Editing a nanobody against a pentapeptide repeat protein

The nanobody covered a continuous stretch of loops near the amino terminus of a pentapeptide repeat-containing protein from Nostoc sphaeroides. This surface offered leucine, valine and alanine side chains for hydrophobic packing, backbone groups for hydrogen bonding, and a few acidic residues. All the structures and binding effects described here were predicted by computation, and none was measured.

Target sequence: MRPHTAFRLCLYSSQKLQGANLVGALLFEVDLSEADLTGVDLTEAHLEKASLQGATLKGASFDSAELLQTNLSGADLTRADLSFTRLKEAIIFDTKFQDACYNRLTKFSQGFDPVSAGMRWIDID

Starting nanobody sequence: QVQLQESGGGLVQAGGSLRLSCAASGSTGSIDLMGWYRQAPGKQREFVAISIMDYYNAAGSVKGRFTISRDNAKNTVYLQMNSLEPEDTAVYYCNVLHGGRNYWGQGTQVTVSA

A model of the two together, with the target as the first chain:
């Protein structure tokens, strides 16, 4: 089954169209602290060990992105799409996840509870 | 389909300055992401500076000394490197994201002598 239904639920048209297309970007260890990345498309981007500290990422897509050890402290991921996203060992202190999407293949840091963070489950089965 | 032409490297004394350029040509259209990385012998390639739309930043080790800028009309990114130190010695690579693909320049050598 193509998970296109889950994709559409997470990617509201107005939010998606507001941002830059960074699909597949190689962003290893980059410093994007405090960046306004509202609505950007980071699908399949490589952000391992990058800093997004304090960044605005409202409605951004991280579909299938790699965020191993990414610093998301203080970032605003309100309504972001975290479907299939790998956030293992990401630093998420004071990070806003309200209404961000996730599914069963999203990998979070140990001990993180997406329900308590206000995230929205997307059923892809 | 994107070709990158880097220039501006060379040998400089510590405390000196260099300005690197990377011009993107070919089927470029609008380019939202341009950046600089560097690689010293025996080390991994590391981030130096990035420009995404109106945002730009530099790695902590070069912040305040290196400044990225760009001329969108020429699809060219620049790296102004001031107060160079021997530790800045490396091959510098520009990176451009276009059409979902990452393009890299051939690299330009920067050598900072004590």
């Amino acid at each position: 089954m193509r998970p296109h239904t889950a994709f559409r639920l997470c990617l509201y048209s107005s939010q998606k169209l507001q941002g830059a297309n960074l699909v597949g970007a190689l962003l290893f260890e980059v410093d994007l602290s405090e960046a306004d990345l509202t609505g950007v498309d980071l699908t399949e981007a490589h952000l391992e060990k990058a800093s997004l500290q304090g960044a605005t990422l409202k409605g951004a897509s991280f579909d299938s992105a790699e965020l191993l050890q990414t610093n998301l402290s203080g970032a605003d991921l309100t309504r972001a799409d975290l479907s299939f996203t790998r956030l293992k060992e990401a630093i998420i202190f004071d990070t806003k996840f309200q209404d961000a999407c996730y599914n069963r293949l999203t990998k979070f840091s140990q001990g993180f509870d997406p329900v308590s963070a206000g995230m929205r489950w997307i059923d892809i089965d | 389909q994107v070709q990158l032409q880097e220039s501006g490297g060379g040998l400089v004394q510590a405390g000196g300055s260099l300005r690197l350029s990377c011009a993107a040509s070919g089927s470029t259209g609008s380019i939202d992401l341009m950046g600089w990385y560097r690689q010293a012998p025996g080390k991994q390639r590391e981030f130096v500076a990035i420009s995404i739309m109106d945002y730009y930043n530099a790695a902590g080790s070069v912040k305040g000394r290196f400044t990225i800028s760009r001329d969108n009309a020429k699809n060219t990114v620049y790296l102004q490197m001031n107060s160079l130190e021997p530790e800045d010695t490396a091959v510098y690579y520009c990176n451009v994201l276009h059409g979902g693909r990452n393009y890299w320049g051939q690299g330009t050598q920067v050598t900072v002598s004590a």

Residues are numbered sequentially along each chain, without an antibody numbering scheme. In the starting model, the binder's CDR1 loop set Asp32 against target Ala20 and Leu33 against target Leu22 and Leu27. CDR2 reached target Asp31 through Tyr55 and Asn57, while CDR3 lay along target Leu22 to Leu26. Framework residues Tyr37, Phe47 and Trp104 also met the target. Each mutant was made from the best design so far, the incumbent, and compared with it.

For the first mutant, D32S with N95R, the computation gave tighter binding. In CDR1, Asp32 had rested on target Ala20, whereas serine only brushed Leu22. In CDR3, Asn95 had scarcely reached target Leu26, but the longer arginine lay against it and hydrogen-bonded to its backbone. Either this added reach or the removal of an acidic group beside nonpolar residues could have helped. Both edits were carried forward.

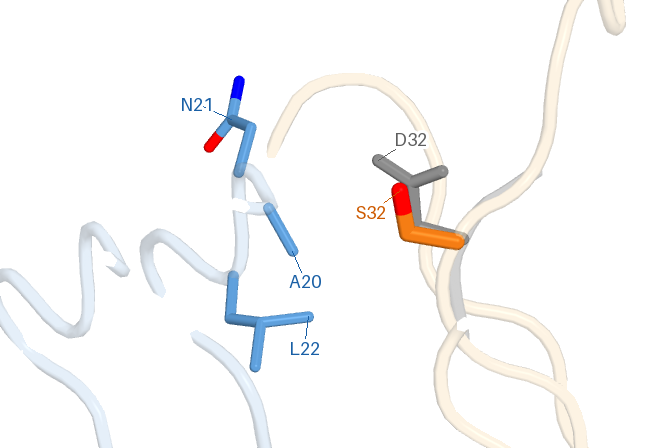
D32S is shown near target Ala20, Asn21 and Leu22, with the old side chain gray, the new one orange and target residues blue. These views use one predicted model apiece and draw its polar contacts as dashes; only those that persist from model to model count as bonds in the text.

When G100E and N102S were introduced into CDR3, predicted binding was greatly weakened. Gly100 had only grazed target Val23, but Asn102 had hydrogen-bonded to the backbone of target Gly24 and Leu26 and packed against Leu26. The mutant could not be placed reliably on the target. Asn102 had more to lose, although this pair alone could not assign the blame.

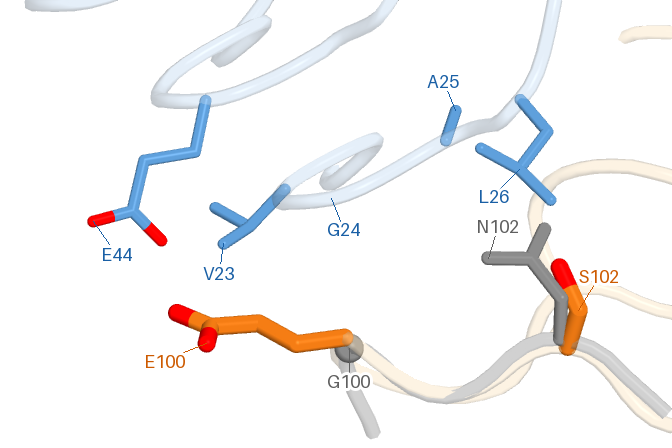
G100E and N102S are laid onto the earlier pose, near target Val23, Gly24, Ala25 and Leu26.

The consequence of S32D with N57S was much worse predicted binding. The restored Asp32 only skimmed target Asn21. In CDR2, Asn57 had packed against target Asp31 and hydrogen-bonded to both its backbone and its side chain, and serine kept just the backbone bond. Elsewhere, binder Leu33 left target Leu27, Ile52 left Leu32, and Asn102 lost its bond to Leu26, suggesting a general loosening.

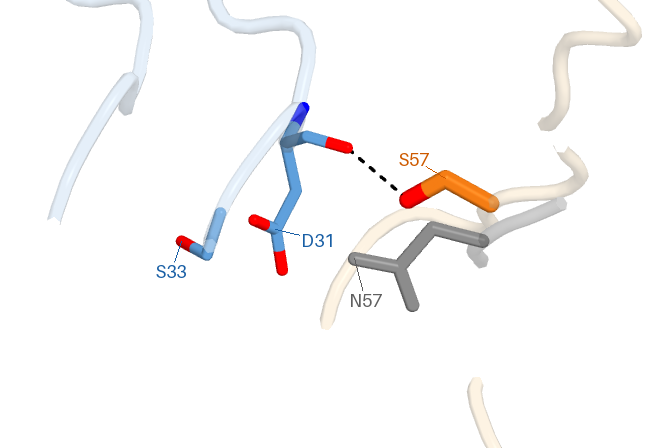
N57S is shown beside target Asp31 and Ser33.

The mutant carrying G100L and N102D was predicted to fall far short of the incumbent. No dependable complex emerged to show what replaced the light touch of Gly100 on target Val23 or the backbone bonds of Asn102. Aspartate resembles asparagine in shape but lacks its hydrogen-bond donor, which may have mattered opposite the target backbone. The leucine's share was unknown.

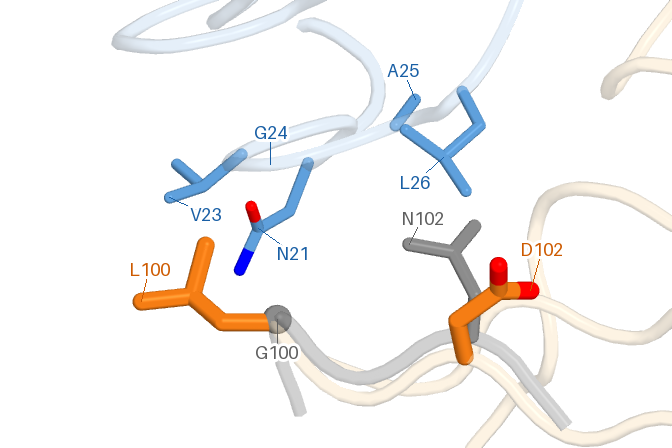
G100L and N102D are laid onto the earlier pose, near target Asn21 and Val23 to Leu26.

Set against the incumbent, N102S alone was computed to bind far worse. This mutant also lacked a credible binding position, so the edit was sufficient to account for its earlier result with G100E. Serine can form hydrogen bonds, but it was probably too short to bridge the backbone of target Gly24 and Leu26 as the asparagine amide had.

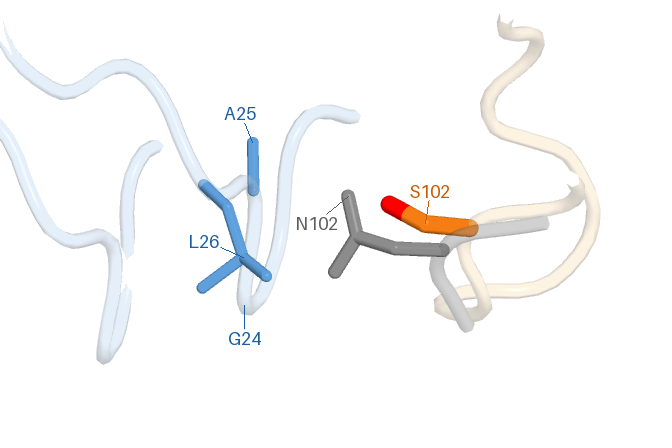
N102S is shown beside target Gly24, Ala25 and Leu26.

Y55V, in CDR2, was predicted to be strongly destabilizing for binding. Tyr55 had hydrogen-bonded to the backbone of target Asp31 and Ser33 while packing against Leu32 and Ala35. With valine, the arrangement of the complex became uncertain. Valine remained hydrophobic, but presumably could not cover the surface that the aromatic ring had.

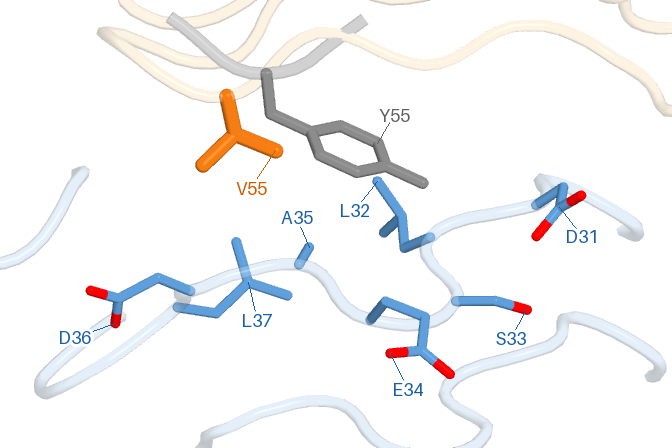
Y55V is shown against target Asp31 to Leu37.

For Y55D, the computation gave much weaker binding, again without a trustworthy complex. Aspartate removed the ring from target Leu32 and Ala35 and brought a negative charge near Asp31 and Glu34. Since uncharged valine had also fared badly, losing the tyrosine was a simpler explanation than repulsion.

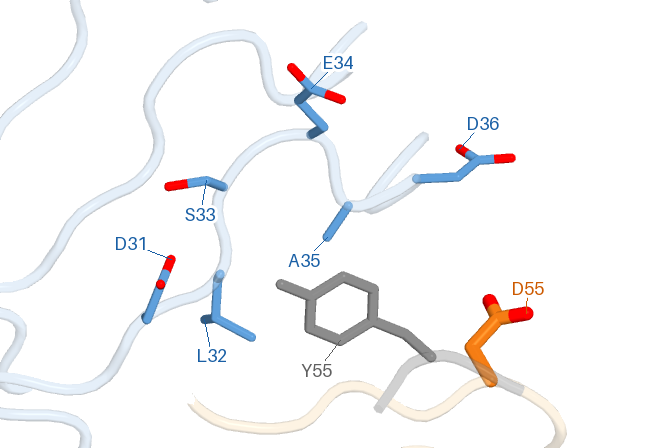
Y55D is shown against target Asp31 to Asp36.

When Y56I and N57S were introduced into CDR2, predicted binding was weakened. Neither tyrosine nor isoleucine at 56 made lasting contact with the target. Ser57 again kept the backbone bond to target Asp31 but gave up the side-chain bond and packing, and binder Ile52 lost target Leu32. Both mutants containing Ser57 had now lost ground, which pointed toward asparagine's longer reach without isolating it.

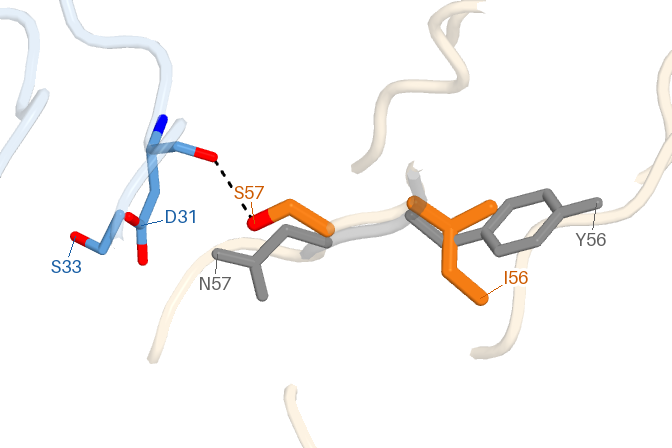
Y56I and N57S are shown near target Asp31 and Ser33.

S32F together with N102F made predicted binding much worse, and the model settled on no convincing placement. Ser32 had made only glancing contact with target Leu22. At 102, phenylalanine offered plenty of nonpolar surface for target Leu26, but no side-chain group to hydrogen-bond with the backbone. That fitted the other replacements of Asn102, although bulk at 32 might also have contributed.

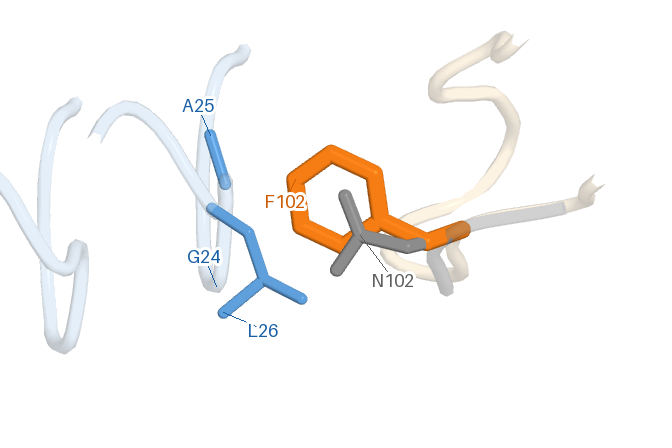
N102F is laid onto the earlier pose, beside target Gly24, Ala25 and Leu26.

The CDR1 mutant L33V was predicted to underperform the incumbent. Leu33 had nestled against target Leu22 and Leu27, whereas valine, one carbon shorter, only just reached Leu22. Binder Arg95 also stopped packing against target Leu26. Hydrophobic character was apparently insufficient without the length to fill this space.

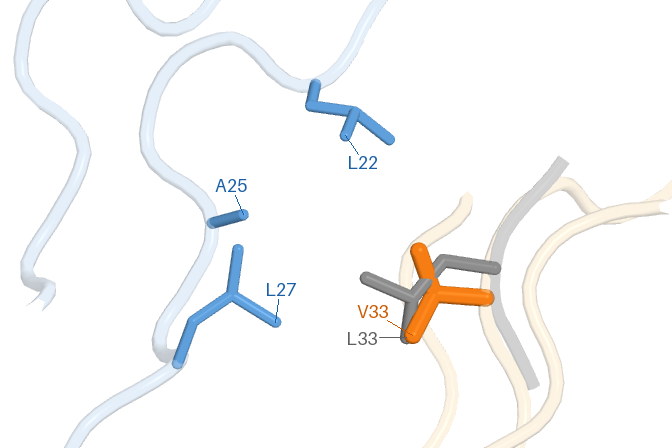
L33V is shown among target Leu22, Ala25 and Leu27.

Compared with the incumbent, L33Y with I50L was computed to bind far worse. Leu33 had met target Leu22 and Leu27, and Ile50 in CDR2 had met Val30 and Leu32, but the mutant could not be positioned with any certainty. Tyrosine may have crowded the first patch, or leucine's different branching may have fitted the second poorly.

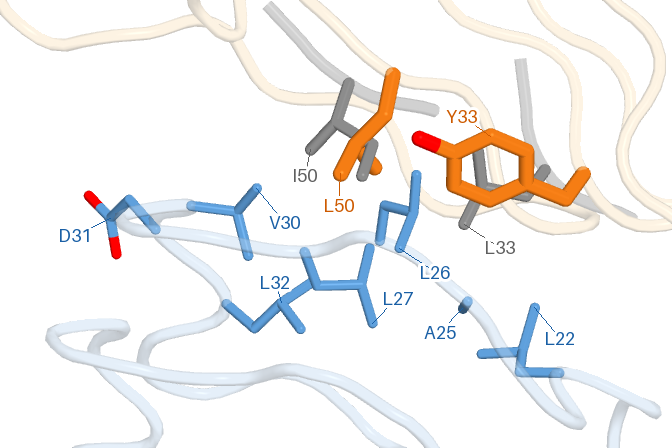
L33Y and I50L are shown near target Leu22, Leu27, Val30 and Leu32.

The pair N57D and L97Q was predicted to destabilize binding severely, leaving no reliable complex to inspect. Aspartate replaced the amide that had bonded to target Asp31 with a like charge. In CDR3, glutamine put a polar group where Leu97 had lain against target Leu22 and Ala25. Either mismatch could have been responsible.

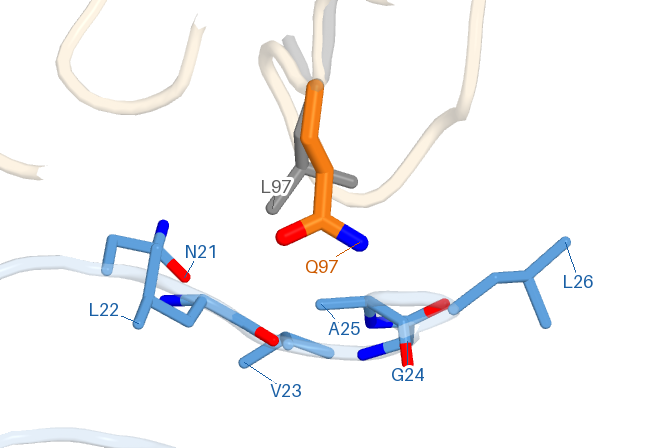
L97Q is laid onto the earlier pose, near target Asn21 to Leu26.

For M53G with G100E, the computation gave tighter binding. In CDR2, Met53 had by then only grazed target Ala20, and glycine made no sustained contact. Glu100 packed against target Val23, probably through the nonpolar stem of its side chain, while binder Ile52 lost target Leu32. The new packing may have helped, as might added flexibility in CDR2. Both edits entered the incumbent, so Glu100 was evidently acceptable here, with Asn102 intact.

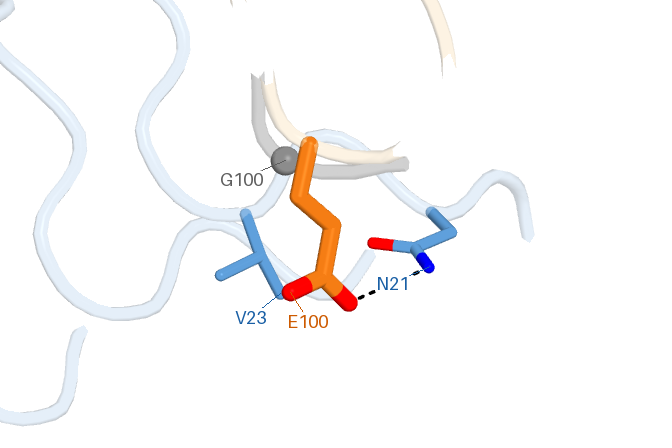
G100E is shown beside target Asn21 and Val23.

When L97A was introduced into this new incumbent, predicted binding was left essentially unchanged. Alanine gave up the leucine's packing against target Leu22 and Ala25, retaining a faint touch on Ala25. Binder Ile52 regained target Leu32, while Asn57 stopped packing against Asp31. These shifts may have balanced, or the leucine may have contributed less than its contacts implied. The edit was not kept.

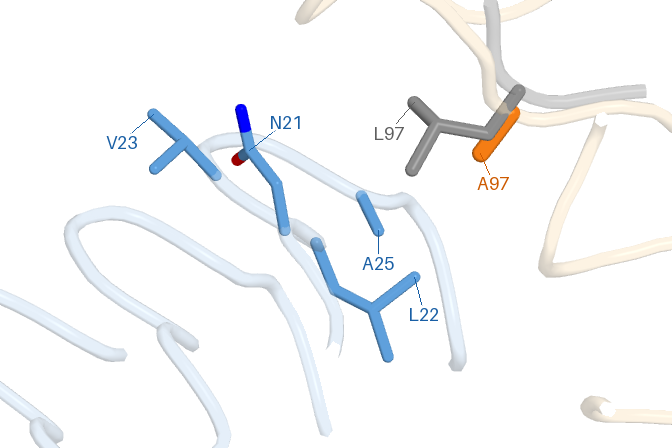
L97A is shown near target Asn21, Leu22, Val23 and Ala25.

The effect of N102S in this background was much worse predicted binding. Asn102 had been packing against target Ala25 and Leu26 as well as bonding to the backbone of Gly24 and Leu26, and with serine no secure placement was found. The gain from Gly53 and Glu100 had apparently not made those interactions dispensable.

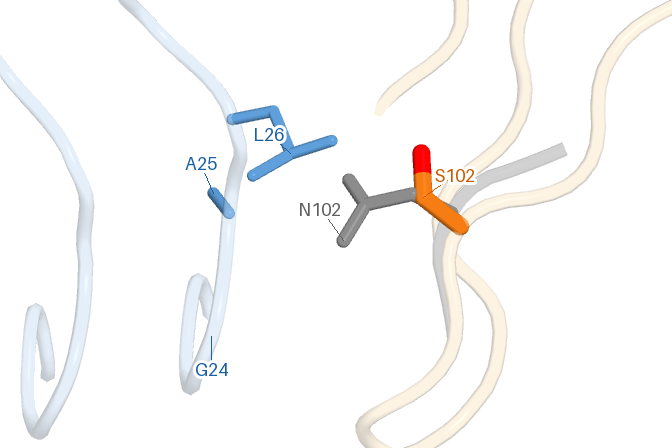
N102S is shown next to target Gly24, Ala25 and Leu26.

The mutant combining L97A and N102S was predicted to trail the incumbent by a wide margin. It shortened both CDR3 side chains that lay against target Ala25, and its position on the target was unresolved. Because L97A alone had been neutral and N102S alone very damaging, the serine was the likely cause.

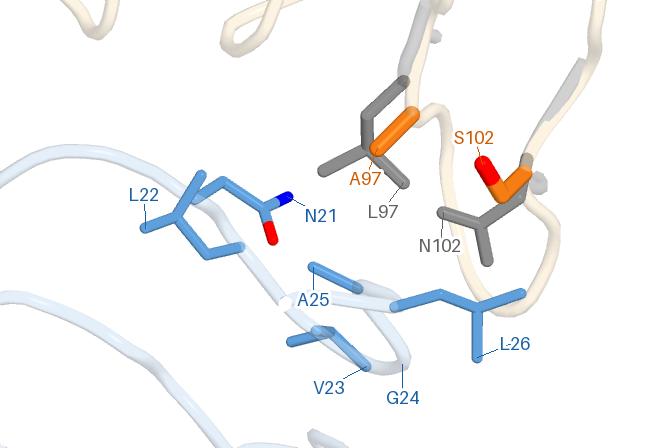
L97A and N102S are shown along target Asn21 to Leu26.

Against the incumbent, R95M was computed to bind better. Arg95 had hydrogen-bonded to the backbone of target Leu26, whereas methionine touched that residue only lightly, and binder Ile52 recovered its packing against target Leu32. The local contacts did not explain the gain. Possibly a neutral side chain was easier to accommodate at this largely nonpolar surface, since shielding a charge from water can cost more than a hydrogen bond repays. The edit was kept.

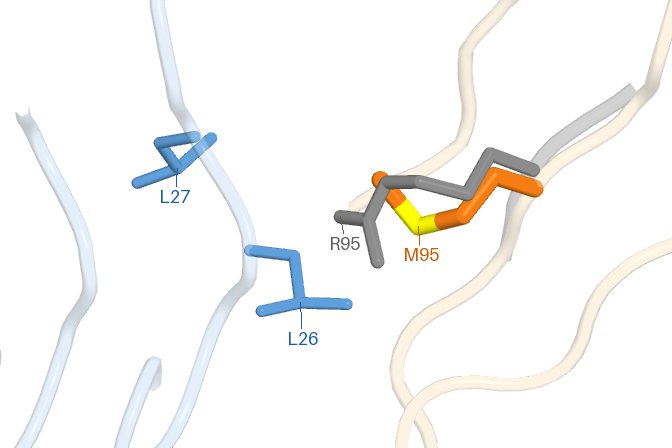
R95M is shown beside target Leu26 and Leu27.

That mutant was the best design overall. It differed from the start by D32S, M53G, N95M and G100E, and was predicted to bind far better, with a confidently modelled interface.

Final nanobody sequence: QVQLQESGGGLVQAGGSLRLSCAASGSTGSISLMGWYRQAPGKQREFVAISIGDYYNAAGSVKGRFTISRDNAKNTVYLQMNSLEPEDTAVYYCMVLHGERNYWGQGTQVTVSA

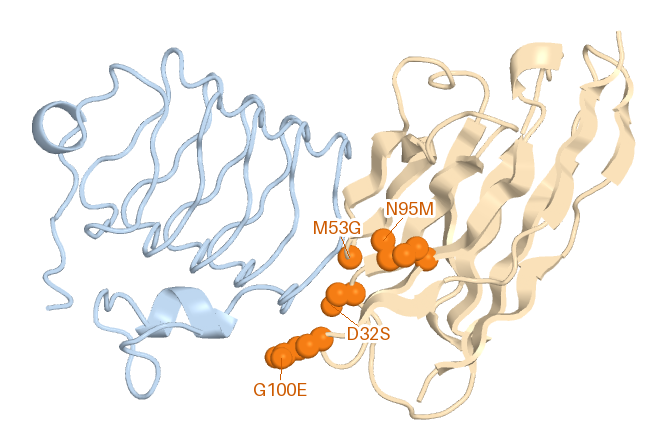
The whole final complex is shown with the target pale blue, the binder pale orange and the side chains that differ from the start as orange spheres.

The predictions favored, above all, keeping binder Asn102 and Tyr55, which each combined packing with hydrogen bonds to the target backbone. Asn102 held the Gly24 to Leu26 segment, and Tyr55 held the Asp31 to Ala35 segment. Between them, binder Leu33 suited target Leu22 and Leu27 better than a shorter valine. Neutral Asn57 appeared to suit target Asp31, though it was never edited alone.

The final model drew further support from binder Ile50 and Ile52 on target Leu32, Tyr37 on Phe28, Phe47 along Glu29 to Asp31, and Trp104 on Leu26, with a salt bridge from Lys63 to Asp31. None of these binder residues was tested individually. There was more freedom at binder 97, where alanine matched leucine, and at 95, where methionine surpassed arginine. Ser32, Gly53 and Glu100 belonged to favorable pairs, so their separate contributions remained unknown.

The predictions argued against replacing Asn102 or Tyr55 with smaller side chains and against shortening Leu33. Less certainly, they disfavored an acid or a ring at 102, bulk at 33, and serine or an acid opposite target Asp31. What they favored for this target was a well-placed amide and tyrosine along its exposed backbone, with closely fitting hydrophobic side chains against its leucines.